Scientist: The target is a proteophosphoglycan from Alphaproteobacteria, possibly a single domain of it: MLDPEIKKTTKNICGDFNIKIDKNGLWYYQGTPINRKSLIKLFSSILTKDKEGIYWLTTPYERGTIQVDDVPFIVVDMKNKGVGSLQEIDFMTNIDRIIPLGPRYELWLDSKANIGNDLPYIDTGKGLSARLARNIFYQLIDLGEVIENQNESYVRIWSRGKSFRLGSF

The starting nanobody, numbered sequentially along its chain, is: QVQLQESGGGLVQPGGSLRLSCAASGSSLKDNNVGWYRQAPGKQREPVAISYGDYFTYYAEPVKGRFTISRDNAQNKVYLQMNSLKPEDTAVYYCWLLDVNYGEESWGQGTQVTVSS

Computed backbone of the complex, before any changes:
Amino acid sequence: MLDPEIKKTTKNICGDFNIKIDKNGLWYYQGTPINRKSLIKLFSSILTKDKEGIYWLTTPYERGTIQVDDVPFIVVDMKNKGVGSLQEIDFMTNIDRIIPLGPRYELWLDSKANIGNDLPYIDTGKGLSARLARNIFYQLIDLGEVIENQNESYVRIWSRGKSFRLGSF
Amino acid sequence: QVQLQESGGGLVQPGGSLRLSCAASGSSLKDNNVGWYRQAPGKQREPVAISYGDYFTYYAEPVKGRFTISRDNAQNKVYLQMNSLKPEDTAVYYCWLLDVNYGEESWGQGTQVTVSS
Repeated sequence: MLDPEIKKTTKNICGDFNIKIDKNGLWYYQGTPINRKSLIKLFSSILTKDKEGIYWLTTPYERGTIQVDDVPFIVVDMKNKGVGSLQEIDFMTNIDRIIPLGPRYELWLDSKANIGNDLPYIDTGKGLSARLARNIFYQLIDLGEVIENQNESYVRIWSRGKSFRLGSF
Repeated sequence: QVQLQESGGGLVQPGGSLRLSCAASGSSLKDNNVGWYRQAPGKQREPVAISYGDYFTYYAEPVKGRFTISRDNAQNKVYLQMNSLKPEDTAVYYCWLLDVNYGEESWGQGTQVTVSS
């Protein structure tokens, strides 16, 4: 439970807010789960990441840091319409945010040395990112087309006029 | 597309009161961040009062105790009650919304408040 005195103060001191977002997108305050989705959405709306990779909750009056283990958001649902190069794919995050895959919000794969697998991420703006849940990534691959050439085979997916590579095999 | 329309500005004597209103369309105010900024001639736009969902409220130091932000989620409106007005409160006042689902700011066109004897 977040400290109710925050509603009464005129400012919070800059520093660590003692908030953590774990690698599964779960939020904690001082180690205790935050269960109110509306509060998580509010904090997400003032969340930023600076050039040094530090995450901040920022208002015009005050700011403080939070810990983010991987990314602040997780894509937990997707919908698509259209076919081929006319396809439009929308992702939905665990905080109900809709991210339209395309030139403005791009997808990429990132290899984690300790995991050995490519992990799919999408830009969500303000320097922030989401990771696709594994089942969503497999659904996305199923919508893709296999491209084969002399040196490689890979999966390509279209959204909003832009193609994205979803891995090689 | 979110649209914000302010009203309630005008000319008032020092010590007087005004109530600004902002009607929103295209998005619900419920759970979103809403508030008021102002811009005096030759100055940068500055926050005045912001309601962060129903969790906490920010007031700029010069207006604390004199201004009160409130919202009516059923009518999708946000208000700024301005009491004990001073000449330095003269500015264009802008309604502001930050949508928590899409992370986008929206601004009204502004309403002029002039405090002069």

Colleague: All the structures and outcomes here are computed predictions, with no experimental test behind them.

Scientist: The first round swaps the binder's CDR2 phenylalanine, F56Y. What happens?

Colleague: It is predicted to be harmful. F56 rests against target K7 and L42, whereas the tyrosine variant has no reliable placement. Perhaps the added hydroxyl suits that nonpolar contact poorly.

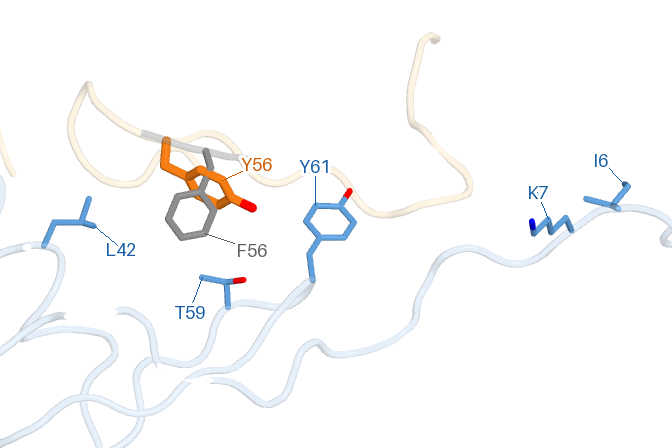
F56Y, with the old side chain gray, the new one orange, and target residues including K7, L42 and T59 blue. In every panel, a dashed line is a polar contact in that particular model; only those that persist from model to model count as bonds in the text.

Scientist: What about V100D, in CDR3?

Colleague: That looks harmless in silico, but brings no gain, so valine stays. Valine touches target K41 and S45. With aspartate the binder sits differently, making a salt bridge to target R104 and both packing and a backbone hydrogen bond with K126.

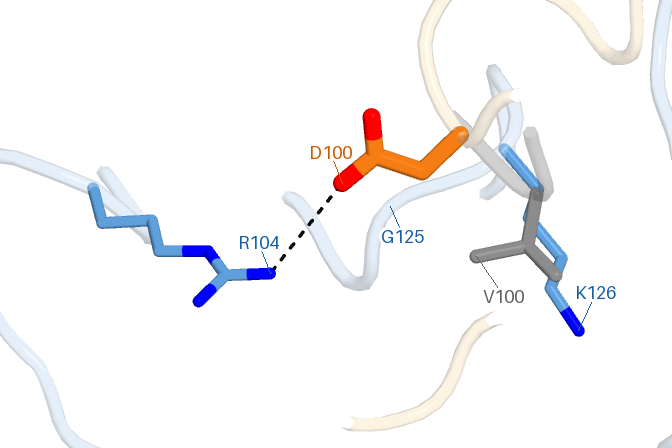
V100D near target R104, G125 and K126, with the old binder laid onto the new pose.

Scientist: And Y55F, in CDR2?

Colleague: A predicted gain, and it becomes the incumbent. Tyrosine hydrogen-bonds to target S38 and the L39 backbone. Phenylalanine gives up those bonds and the contacts with K7 and R36, but still lies against S38, L39 and L42. The hydroxyl's bonds may not repay the cost of shedding water.

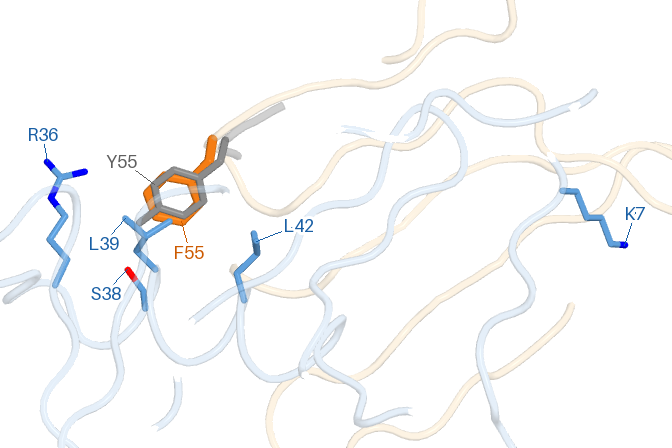
Y55F beside target K7, R36, S38, L39 and L42.

Scientist: How does N101G fare in CDR3?

Colleague: It underperforms in silico. Asparagine hydrogen-bonds to target K41, and the glycine variant finds no convincing pose. Removing the side chain probably costs that bond and may loosen the loop.

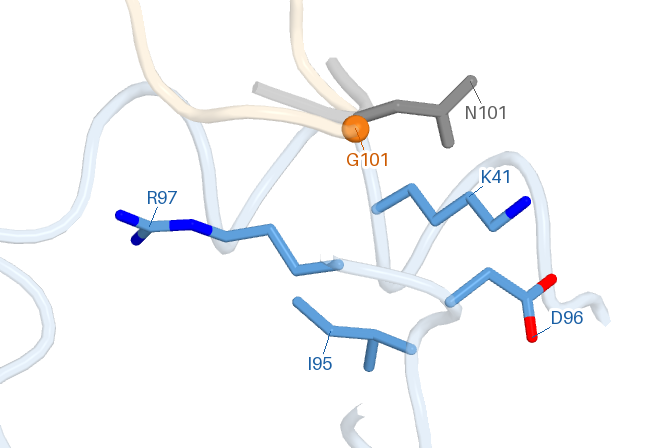
N101G near target K41, I95, D96 and R97.

Scientist: Back in CDR2, what does Y58S do?

Colleague: It is expected to reduce affinity sharply. The tyrosine lies against target P60 and Y61; with serine, the binding mode is uncertain. Proline and aromatic rings stack well, and serine is presumably too small to substitute.

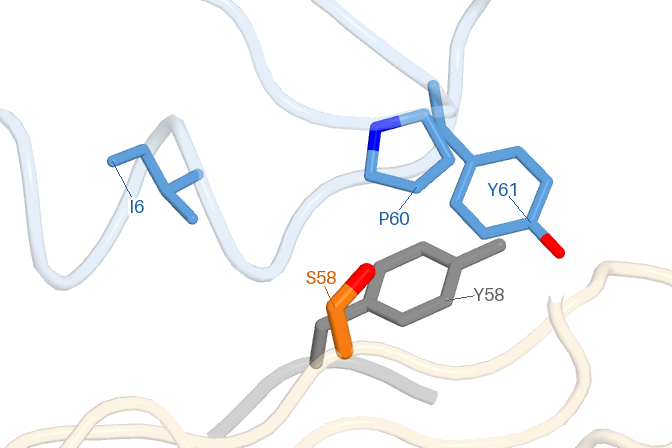
Y58S with target I6, P60 and Y61.

Scientist: What about histidine at binder position 100, V100H?

Colleague: That outperforms the incumbent in silico and is carried forward with Y55F. Histidine touches target K41 and S45, as valine does. Elsewhere, binder Y59 gains a backbone hydrogen bond to target Y61, while binder I50 leaves target P60 and binder N101 loses its bond to target K41. These trades don't clearly explain the gain.

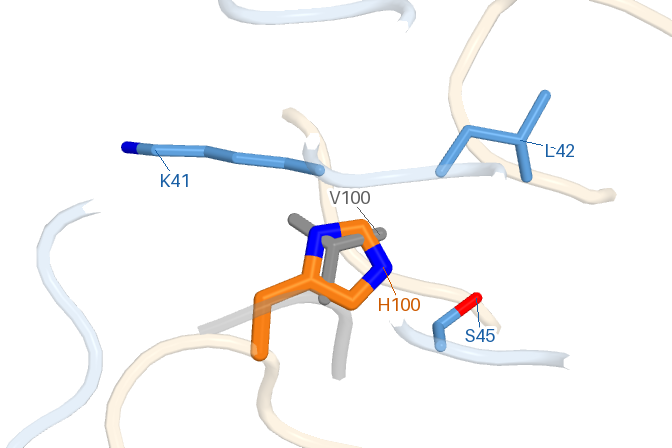
V100H beside target K41, L42 and S45.

Scientist: And next door, N101S?

Colleague: It is predicted to be harmless, without any advantage, so asparagine stays. Both residues form a backbone-to-backbone hydrogen bond with target I98, which may be why the side chain matters little in this incumbent.

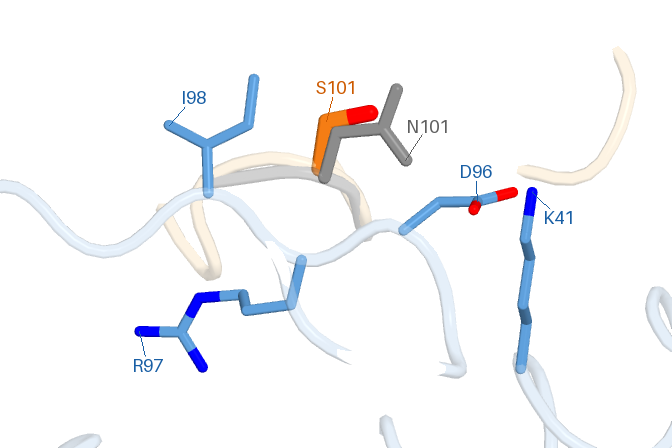
N101S near target K41, D96, R97 and I98.

Scientist: What does N33W do in CDR1?

Colleague: It brings a large predicted loss. Asparagine hydrogen-bonds to target S45, and the tryptophan variant cannot be placed with confidence. A bulky ring may not fit this small polar site.

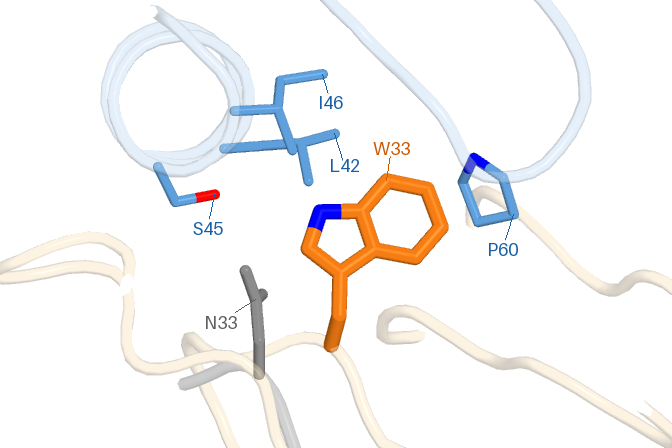
N33W with target L42, S45, I46 and P60.

Scientist: Staying in CDR1, how about D31G?

Colleague: That swap is predicted to be helpful, and joins Y55F/V100H in the incumbent. Neither residue touches the target consistently, but binder H100 gains contact with target L42, and binder N101 recovers its hydrogen bond to target K41. The effect seems indirect, perhaps through backbone freedom or removal of a charge.

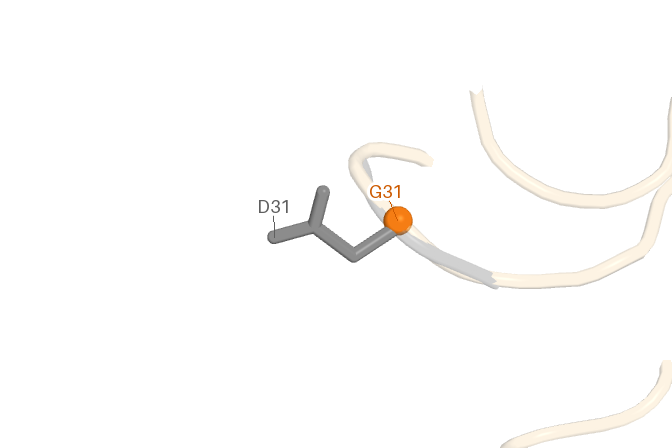
D31G, with no target residue close enough to be drawn.

Scientist: What happens with F56T in CDR2?

Colleague: It underperforms badly in silico. F56 now nestles against target L42 and T59, while threonine makes no lasting contact. Binder H100 also loses its packing against target L42 and its hydrogen bond to S45, and binder N101 loses its bond to target K41. The ring may help seat CDR3 as well.

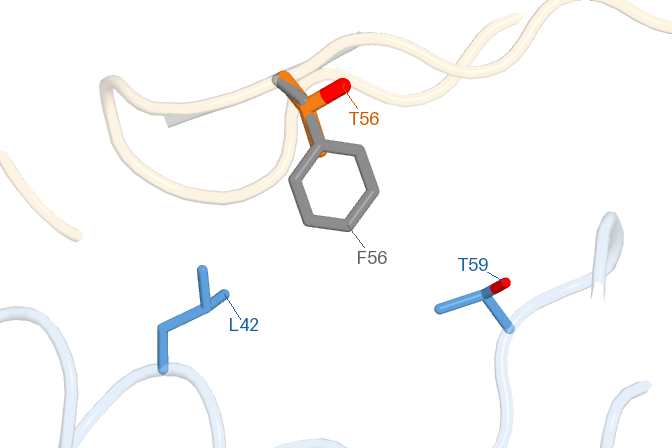
F56T beside target L42 and T59.

Scientist: And Y102W, in CDR3?

Colleague: A large predicted loss. Tyrosine leans on target I98 and makes a backbone hydrogen bond to R97. No dependable pose emerges with tryptophan, whose larger ring may be hard to accommodate.

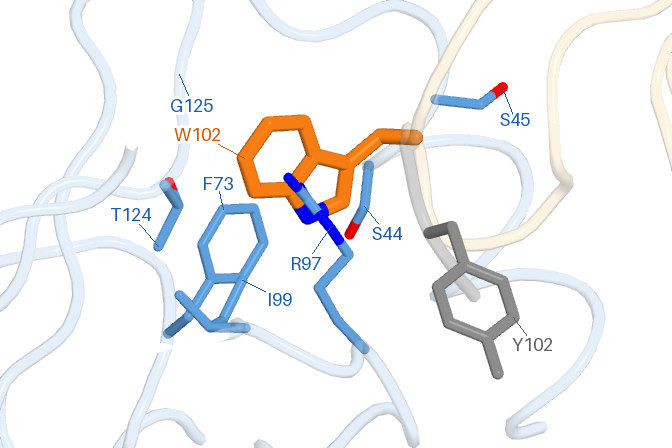
Y102W laid onto the earlier design's pose, near target residues including S45, F73, R97 and I99.

Scientist: What if binder position 55 reverts, with F55Y?

Colleague: That is expected to reduce affinity substantially. Tyrosine keeps the packing against target S38, L39 and L42 and adds a hydrogen bond to S38, but loses contact with R36. Both directions of this swap favor phenylalanine, so an extra hydrogen bond need not improve a design.

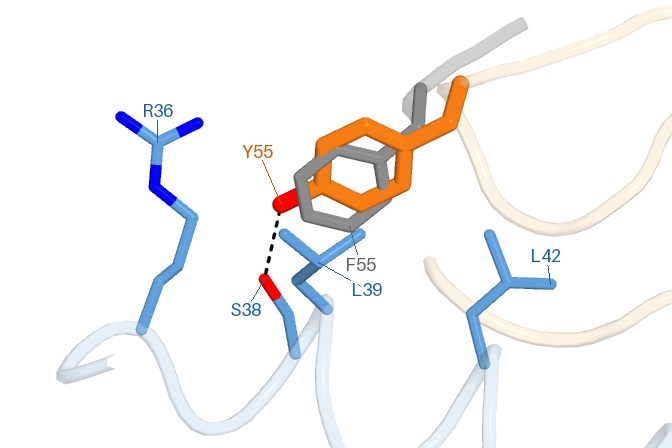
F55Y beside target R36, S38, L39 and L42.

Scientist: How does N33D fare in CDR1?

Colleague: It is predicted to be very harmful. Asparagine bonds to target S45, while aspartate leaves the pose unresolved despite its similar size. Taken with tryptophan, this suggests that the site prefers a compact, neutral side chain.

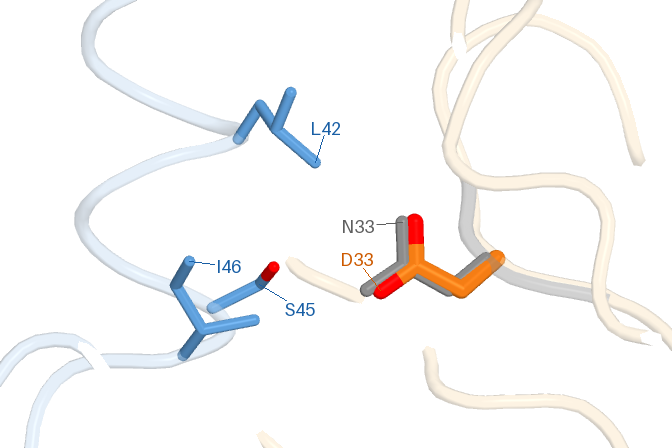
N33D laid onto the earlier design's pose, near target L42, S45 and I46.

Scientist: And the same swap in CDR3, N101D?

Colleague: It underperforms by a wide margin in silico. The backbone bond with target I98 survives, but the K41 hydrogen bond and D96 contact disappear. Binder H100 also loses its packing against target L42 and its bond to S45. Repulsion from target D96 could outweigh any attraction to K41.

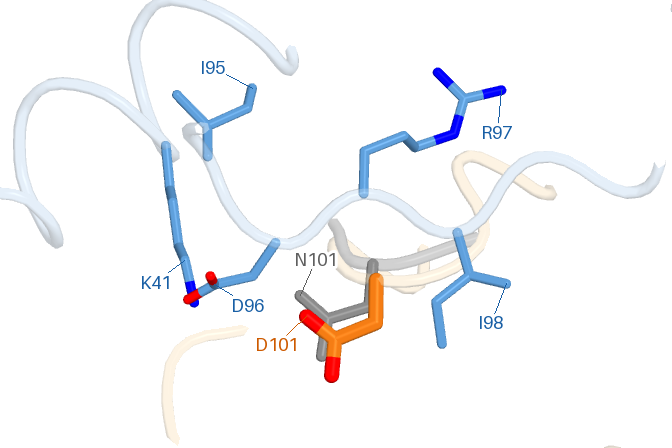
N101D with target residues including K41, D96 and I98.

Scientist: What about Y102D, one binder residue along?

Colleague: The predicted loss is large. Tyrosine engages target R97 and I98, whereas the aspartate variant has no trustworthy placement. A short, charged side chain is probably a poor partner for isoleucine, even with an arginine nearby.

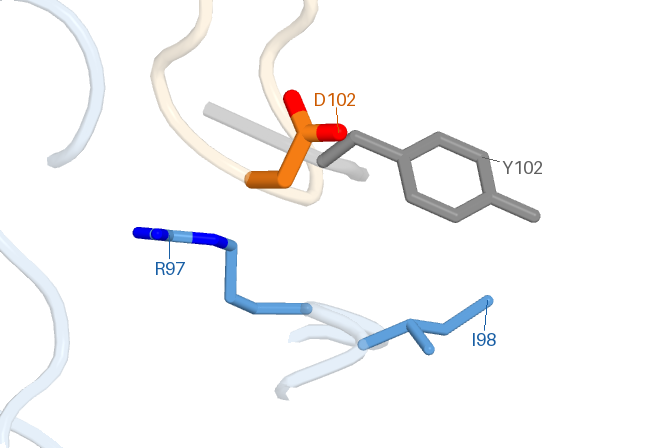
Y102D laid onto the earlier design's pose, beside target R97 and I98.

Scientist: What does Y58L do in CDR2?

Colleague: It is predicted to be harmful, so tyrosine stays. The pose shifts: leucine keeps contact with target Y61 but trades P60 for T59, and binder A60 gains a backbone hydrogen bond to target Y61. Hydrophobic bulk seems to replace the ring only partly.

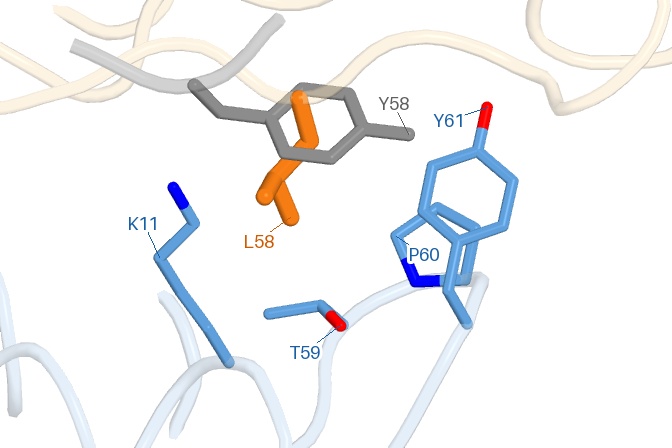
Y58L near target K11, T59, P60 and Y61.

Scientist: Which design comes out best overall?

Colleague: D31G/Y55F/V100H, which far outperforms the starting nanobody in silico, with moderate confidence in its modelled interface. Its sequence is: QVQLQESGGGLVQPGGSLRLSCAASGSSLKGNNVGWYRQAPGKQREPVAISYGDFFTYYAEPVKGRFTISRDNAQNKVYLQMNSLKPEDTAVYYCWLLDHNYGEESWGQGTQVTVSS

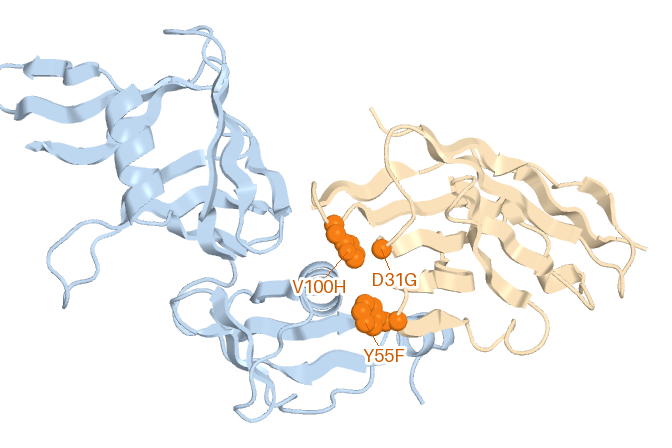
The final complex, with the target pale blue, the binder pale orange and the D31G/Y55F/V100H changes as orange spheres.

Scientist: So what does this target want from a binder?

Colleague: The predictions favor an aromatic CDR2, with phenylalanines at 55 and 56 around target L42, and tyrosine at 58 against target P60 and Y61. Binder Y52, never swapped, also covers target L42, I46 and P60.

Around that patch, they favor binder N33 and H100 for hydrogen bonds to target S45, and binder Y102 against target I98. Binder position 101 seems to suit a neutral polar residue, with asparagine able to reach target K41. Glycine at binder position 31 appears to help indirectly.

They argue against hydroxyls on the binder's rings at 55 and 56, removing the rings at 56 or 58, tryptophan at 33 or 102, glycine at 101, and aspartate at 33, 101 or 102.